The target is a bacterial globin, a member of a family of helical proteins known for binding heme. The site combines several helices with neighbouring loops, offering aromatic side chains, charged groups and exposed backbone to a 64-residue minibinder.

Target sequence: MSEPTIYEQIGGEATFRRIVDIFYARVEADPRLRHLFPADLEPGKEHQRLFLMQYFGGPRTYSERRGHPRLRMRHAPFPIGPRERDAWLEHMLAALNEAGVPEPARSVMENYFRHAAQAMMNRLGED

Starting binder: ETEFERMLREVLSSPRLMRRFEEFLRLFGISSMEELTEQQLDNHLIMFFSFLYGGPEALFQFFF

This is the structural model for those sequences.
């Protein structure tokens, strides 16, 4: 018998919706990050929710809708440095906490987000 | 054939792409693709090929 996925452990789509809603509310209010996101935040919220749900063991809807990577390329309109990386991570970790994500799932998700934040910086010459 | 299957086949058929993919995974703290579930692998293949096609900036689309 396999263990439940993180997706199942934390309450499925409803919880991921809460996480993303909180994250985007925090981003909308943060002048360090707001300019990096489009004027209409709703498409991005949906894409991020589906991406994260898939990663943590939910439905593969993200891949079913996305299409070929080359055809859906989007680039940040401005450089992203340590300040923006740290703000992103701050808001994502706060969203997990405020959404009530339980342990041990919260620690697993936090660890992934810390690595993702670091990976974003490697192309800018920072560790 | 799905996009996932095509991306995976591409990586599995090229020792050079496999090495680069494993290096890419280590940026995320992942030692080997065998550590990943199919959904996790799908996400990372999407990110990897986006990086190859669009350079490092392409990764931001998944987080910003």
């Amino acid at each position: 018998m396999s263990e439940p996925t993180i997706y199942e452990q934390i309450g499925g789509e409803a919880t991921f919706r809460r996480i993303v809603d909180i994250f985007y509310a925090r981003v909308e209010a943060d002048p360090r990050l707001r300019h990096l996101f489009p004027a209409d935040l709703e498409p991005g919220k949906e894409h991020q929710r589906l991406f994260l749900m898939q990663y943590f063991g939910g439905p593969r809807t993200y891949s079913e809708r996305r299409g070929h990577p080359r055809l859906r390329m989007r680039h940040a309109p401005f450089p992203i440095g340590p300040r923006e990386r740290d703000a992103w991570l701050e808001h994502m970790l706060a969203a997990l906490n405020e959404a009530g994500v339980p342990e041990p799932a919260r620690s697993v998700m936090e660890n992934y987000f810390r690595h993702a934040a670091q990976a974003m910086m490697n192309r800018l010459g920072e560790d | 054939e799905t996009e996932f299957e095509r991306m995976l086949r591409e990586v599995l058929s090229s020792p050079r792409l496999m090495r680069r993919f494993e290096e890419f995974l280590r940026l995320f703290g992942i030692s080997s693709m065998e550590e990943l579930t199919e959904q996790q692998l799908d996400n990372h293949l999407i990110m990897f090929f986006s990086f190859l096609y669009g350079g490092p900036e392409a990764l931001f689309q998944f987080f910003f």

All structures and outcomes here are computed by a prediction model, so real binding may differ. Each mutant is built on, and compared with, the best design so far, called the baseline. Edits always refer to binder residues.

Q: Binder Gln39, in helix 3, rests against target Gln54 and Arg60. What does Q39N do?

A: It gives a predicted gain and becomes the baseline. Asn39 keeps both neighbours and hydrogen-bonds to the backbone of target Gln54 and Gly58. The shorter side chain probably holds its amide at a better distance from that backbone.

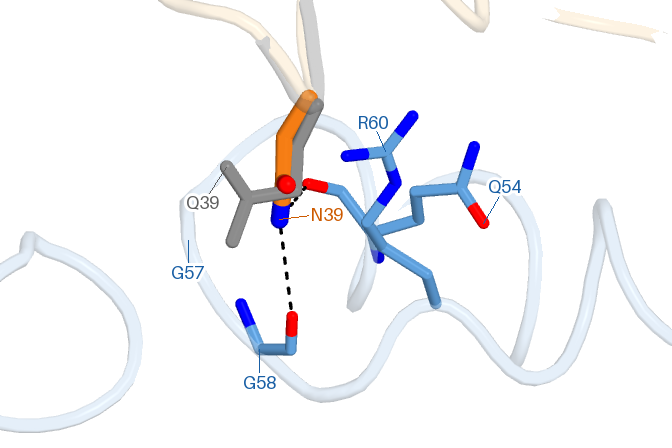
Q39N beside target Gln54, Gly58 and Arg60, with the old side chain gray, the new one orange and target residues blue. Only one of the repeated predictions is pictured each time, with dashes for its possible hydrogen bonds; only those that persist from model to model count as bonds in the text.

Q: Binder Glu23 grazes target Leu124, Ser50 hydrogen-bonds to target Arg66, and Phe62 lies against target Phe51, Tyr62 and Arg66. How does E23V/S50Y/F62Y fare?

A: It scores below the baseline. Val23 has no stable partner, Tyr50 meets target Pro69 and Met73, and the new tyrosine at 62 turns toward target Met73 and Arg74. Leaving the target's aromatic rings may be costly, though no edit is tested alone.

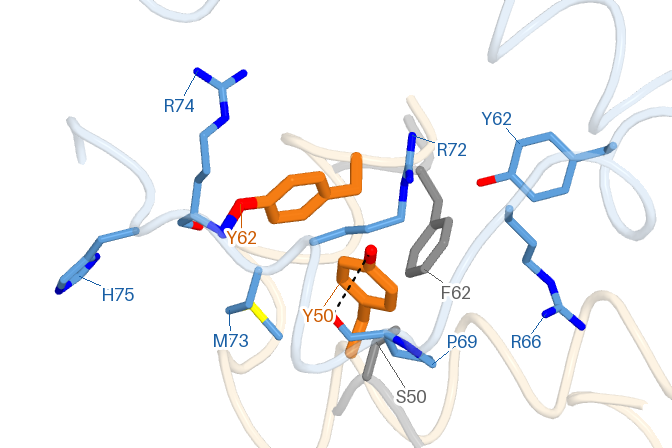
F62Y and S50Y near target Tyr62, Arg66, Pro69, Met73 and Arg74.

Q: Binder Phe4 skims target Arg60, Tyr53 covers target His68, Pro69 and Arg70, and Phe63 sits against target Trp88, Ala116 and Met120. What about F4E/Y53E/F63Y?

A: The prediction is about level, so the baseline stays. Glu4 forms a salt bridge with target Arg66, and Tyr63 hydrogen-bonds to target Tyr112, but Glu53 loses hold of the loop. These changes may cancel.

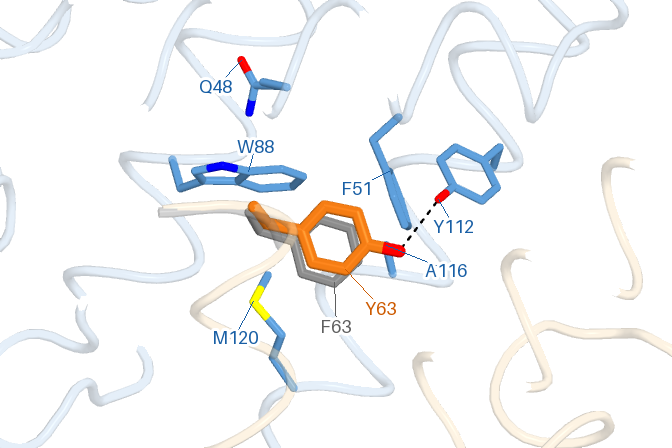
F63Y among target Phe51, Trp88, Tyr112, Ala116 and Met120.

Q: Binder Glu3 leans on target His68, while Glu57 scarcely reaches target His75. Does E3K/E57D matter?

A: It scores roughly the same and is set aside. Lys3 hydrogen-bonds to the backbone of target Arg66, and Asp57 makes only glancing contacts. Both positions seem peripheral.

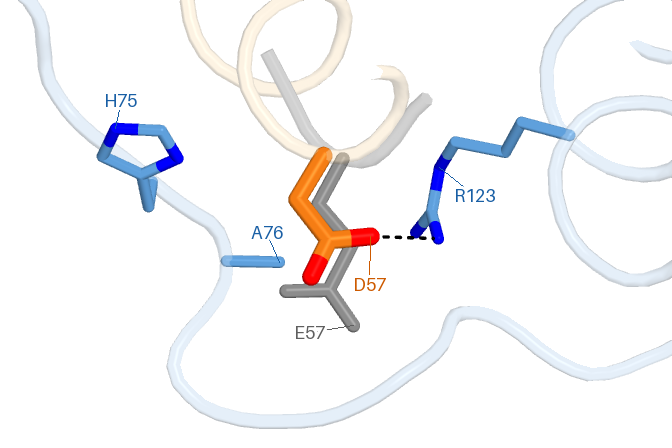
E57D near target His75, Ala76 and Arg123.

Q: Binder Glu3 touches target His68, Phe24 touches target Leu124, and Phe63 nestles against target Trp88, Ala116 and Met120. What follows from E3Q/F24L/F63A?

A: The result is a predicted loss. Gln3 keeps its contact, Leu24 makes only a faint one, and Ala63 has no steady partner. Removing a ring from a hydrophobic pocket is the likeliest cause, although the other edits may contribute.

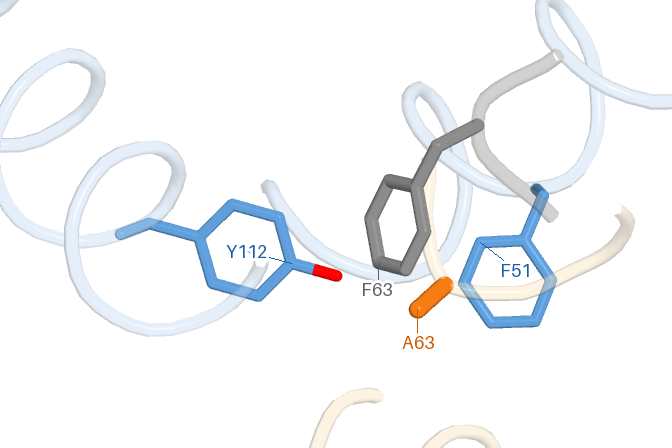
F63A near target Phe51 and Tyr112, with the old binder laid onto the new pose.

Q: Binder Glu38 forms a salt bridge with target Arg60, Phe48 brushes target Leu124, and Phe62 meets target Phe51, Tyr62 and Arg66. Where does E38L/F48L/F62Q land?

A: Far below the baseline, with the binder shifted on the target. The salt bridge disappears and Leu48 makes no lasting contact. Gln62 still touches target Phe51 and hydrogen-bonds to target Tyr62, but an amide may be a poor substitute for a ring here. The three effects cannot be separated.

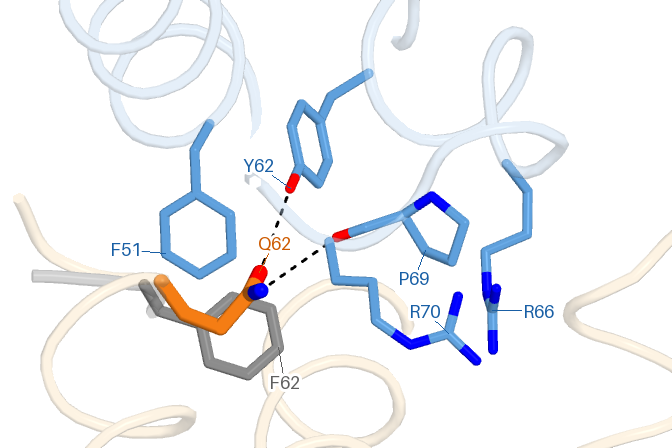
F62Q beside target Phe51, Tyr62 and Arg66.

Q: In helix 4, binder Pro56 touches target Arg123, and Phe60 lies on target Ile80, Met120 and Met121. What does P56R/F60R bring?

A: It is predicted to improve binding, and both edits are carried forward. Binder Arg60 hydrogen-bonds to the backbone of target Ala76 and Phe78 while staying against Ile80, whereas Arg56 only skims target residues 122 to 124. Arginine plausibly suits this loop because its long stem packs while its tip donates bonds to carbonyls, though the credit belongs to the pair.

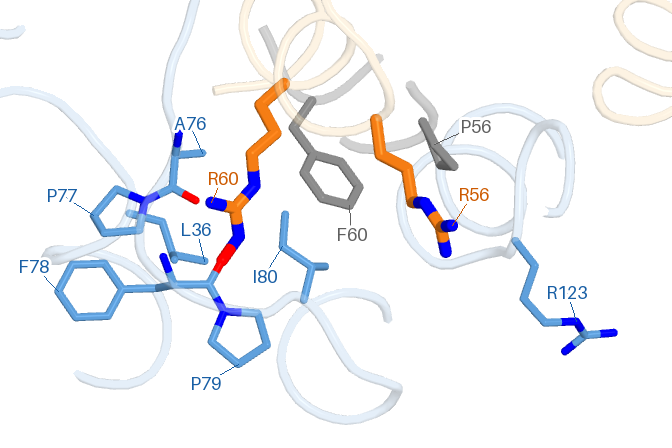
F60R and P56R with target Ala76, Phe78, Ile80 and Arg123.

Q: Binder Phe51, in helix 3, rests on target Leu124. What happens with F51V?

A: Little changes in the prediction, and the baseline is kept. Valine makes no stable target contact, which suggests that this packing near the target's tail is dispensable.

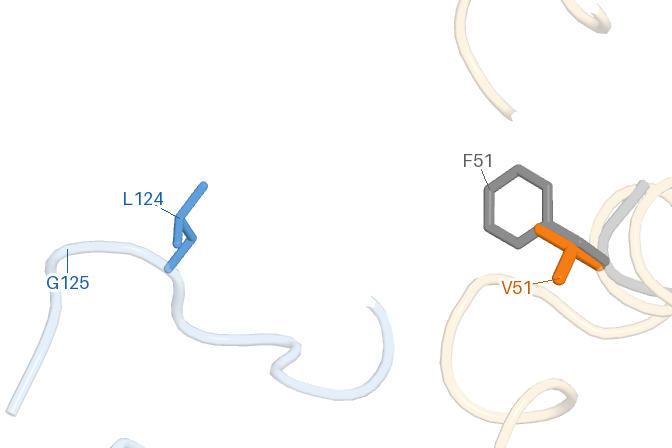
F51V near target Leu124 and Gly125.

Q: Binder Phe28 covers target Ala116 and Ala119, Arg56 grazes target residues 122 to 124, and Phe62 touches target Phe51. How does F28L/R56W/F62I compare?

A: It brings a large predicted loss. Leu28 reaches only target Ala116, Trp56 settles on target Ala119 and Arg123, and Ile62 still meets target Phe51. The two lost phenyl rings may have fitted better, but the contacts do not explain so large a drop.

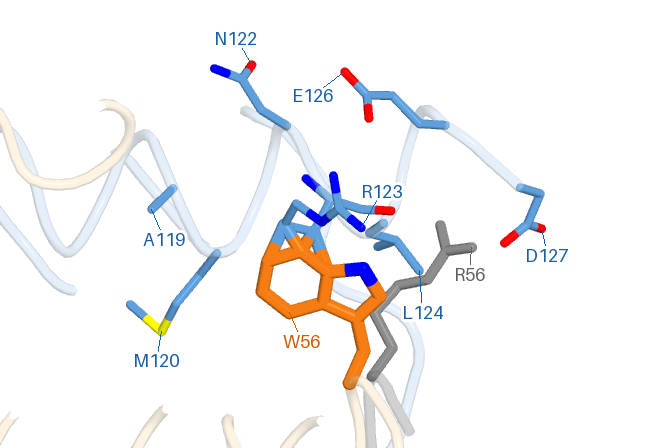
R56W near target Ala119, Asn122, Arg123 and Leu124.

Q: Binder Gln40 lies against target Tyr55, and Glu57 lightly touches target residues 74 to 76. What is the effect of Q40F/E57W?

A: This mutant scores far below the baseline. Phe40 contacts target Tyr55 and Phe56, and Trp57 contacts target Phe78 and Pro79. The added packing does not account for the result; perhaps a bulky ring disturbs the seating of its helix.

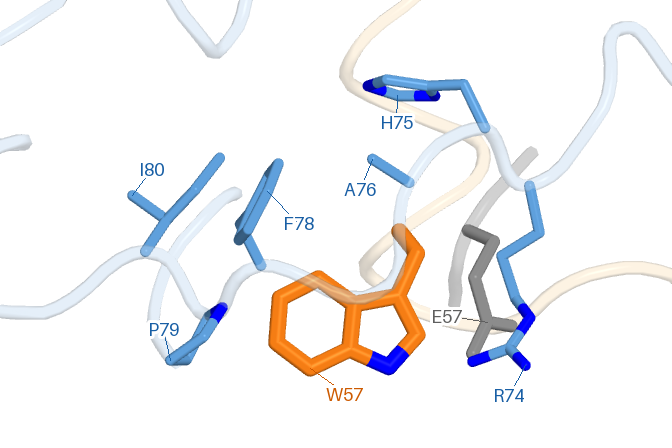
E57W beside target Ala76, Phe78 and Pro79.

Q: Binder Asp42 bonds to target Arg60 and Ser63, Phe63 meets target Trp88, Ala116 and Met120, and the terminal Phe64 sits among target Leu36, Phe37, Ile80, Trp88 and Met120. What does D42E/F63Y/F64M do?

A: It scores above the baseline and replaces it. Glu42 keeps the polar bonds, and Tyr63 adds packing on target Phe51 and a hydrogen bond to Tyr112. Met64 retains the pocket contacts and makes a backbone hydrogen bond to target Tyr24. Flexible methionine may fit the pocket more comfortably, but no edit is isolated.

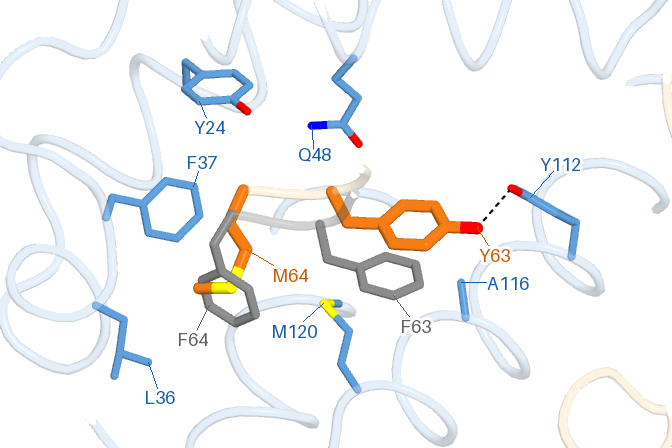
F64M and F63Y among target Tyr24, Leu36, Phe37, Tyr112 and Met120.

Q: Binder Met64 now occupies that pocket, between target Leu36, Phe37, Ile80, Trp88 and Met120. What about M64E?

A: It is predicted to impair binding severely. Glu64 keeps the bond to target Tyr24 but packs only against Phe37. Phenylalanine and methionine both fill this greasy space, whereas a carboxylate probably pays heavily for leaving water.

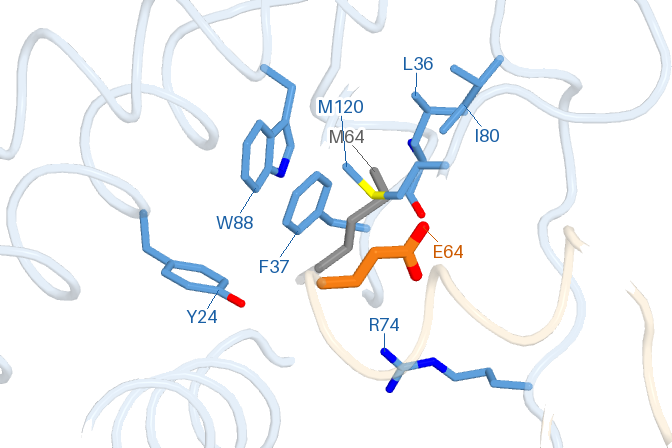
M64E with target Tyr24, Leu36, Phe37, Ile80, Trp88 and Met120.

Q: Binder Glu42 pairs with target Arg60, Gln61 hardly touches target Met73, and Tyr63 hydrogen-bonds to target Tyr112. How does E42D/Q61E/Y63F turn out?

A: It scores about even, leaving the baseline in place. Asp42 keeps the salt bridge, Glu61 adds one to target Arg66, and Phe63 stays on target Trp88 without the Tyr112 bond. Undoing two edits at no apparent cost hints that Met64 mattered in the earlier gain, though Glu61 could be compensating.

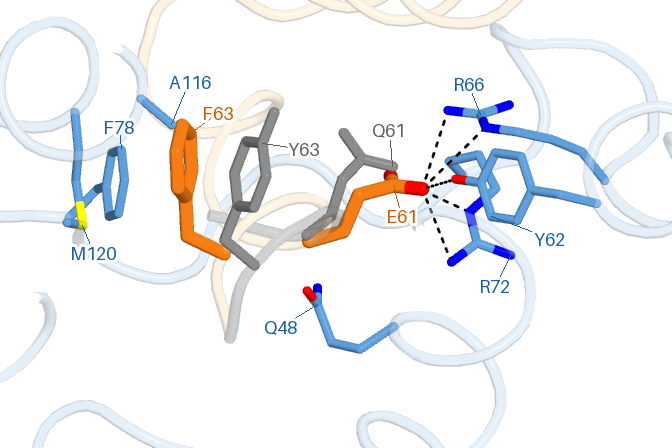
Y63F and Q61E near target Tyr62, Arg66, Phe78, Ala116 and Met120.

Q: Binder Gln40 and His44, a helical turn apart, both touch target Tyr55. What comes of Q40F/H44F?

A: The predicted loss is large. No reliable pose emerges, so the new contacts cannot be read. Crowding around target Tyr55 is one possibility.

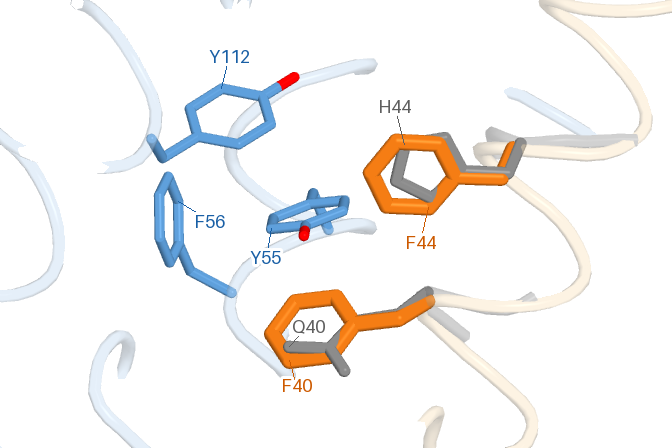
Q40F and H44F near target Tyr55, Phe56 and Tyr112, with the mutant laid onto the earlier design's pose.

Q: Binder Gly29, in a loop, just reaches target His115, and His44 rests on target Tyr55. What does G29A/H44F do?

A: The prediction hardly moves, and neither edit is kept. Ala29 meets target His115, and Phe44 stays on target Tyr55. A phenyl ring thus seems tolerable at 44, casting suspicion on Q40F, which both mutants containing it share with a large predicted loss.

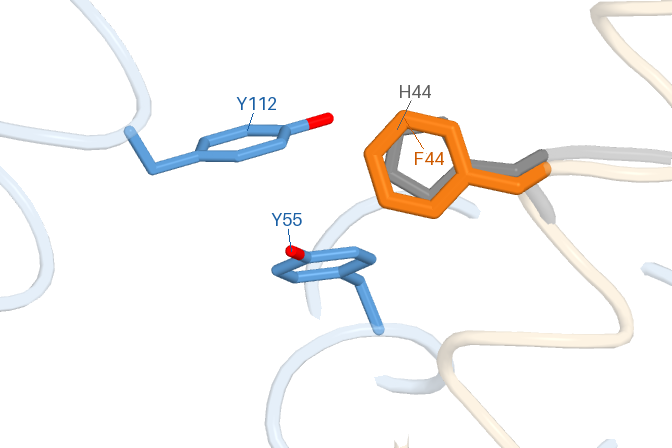
H44F beside target Tyr55 and Tyr112.

Q: Binder Arg60 bonds to the backbone of target Phe78, Phe62 lies on target Phe51 and Tyr62, and Tyr63 sits between target Trp88 and Tyr112. How does R60E/F62Y/Y63D fare?

A: It falls far below the baseline in the prediction, and the binder moves. Glu60 has no steady partner, the tyrosine at 62 moves to target Met120, and Asp63 leaves the pocket to pair with target Arg66. Acids probably suit neither the loop's carbonyls nor the hydrophobic pocket, though the edits are not separated.

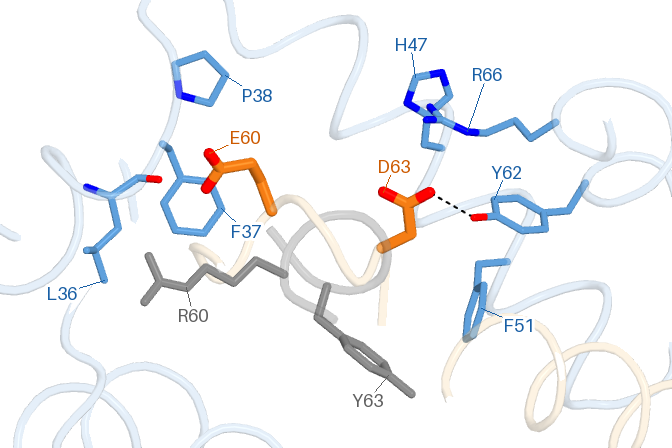
Y63D and R60E with target Leu36, Phe37, Phe51, Tyr62 and Arg66.

The best design overall carries Q39N/D42E/P56R/F60R/F63Y/F64M. It scores far above the start, and its interface is predicted with confidence.

Final binder: ETEFERMLREVLSSPRLMRRFEEFLRLFGISSMEELTENQLENHLIMFFSFLYGGREALRQFYM

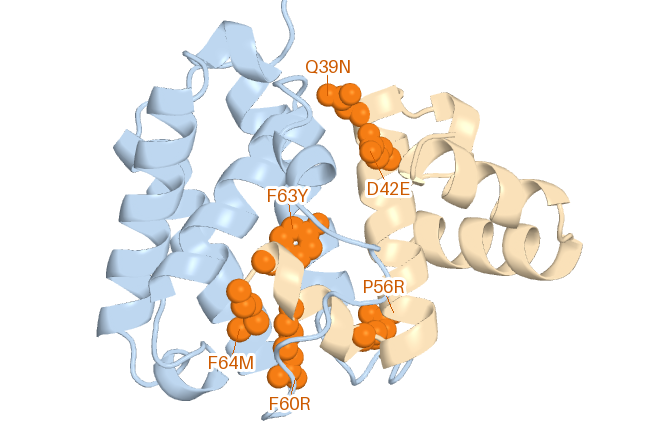
The whole final complex, with the target pale blue, the binder pale orange and side chains that differ from the start as orange spheres.

Against this target, the predictions favor a hydrophobic anchor at the binder's C-terminus. That means methionine at 64 among target Leu36, Phe37, Ile80, Trp88 and Met120, and tyrosine or phenylalanine at 63 against target Trp88 and Ala116. Phenylalanine at 62, on target Phe51, also looks worth keeping: every mutant replacing it scores lower, though always with other edits.

Around that anchor, they favor polar side chains that reach the target's backbone: asparagine at 39 for Gln54 and Gly58, and the arginine pair at 56 and 60, which in the final model bond near Ala119 and at Phe78. Either acid at 42 pairs with target Arg60, and binder Phe28, Asn43, Ile46 and Met47 supply packing present from the start.

The clearest thing to avoid is an acid at 64. Evidence from combined edits also argues against alanine or aspartate at 63, glutamate at 60 and phenylalanine at 40.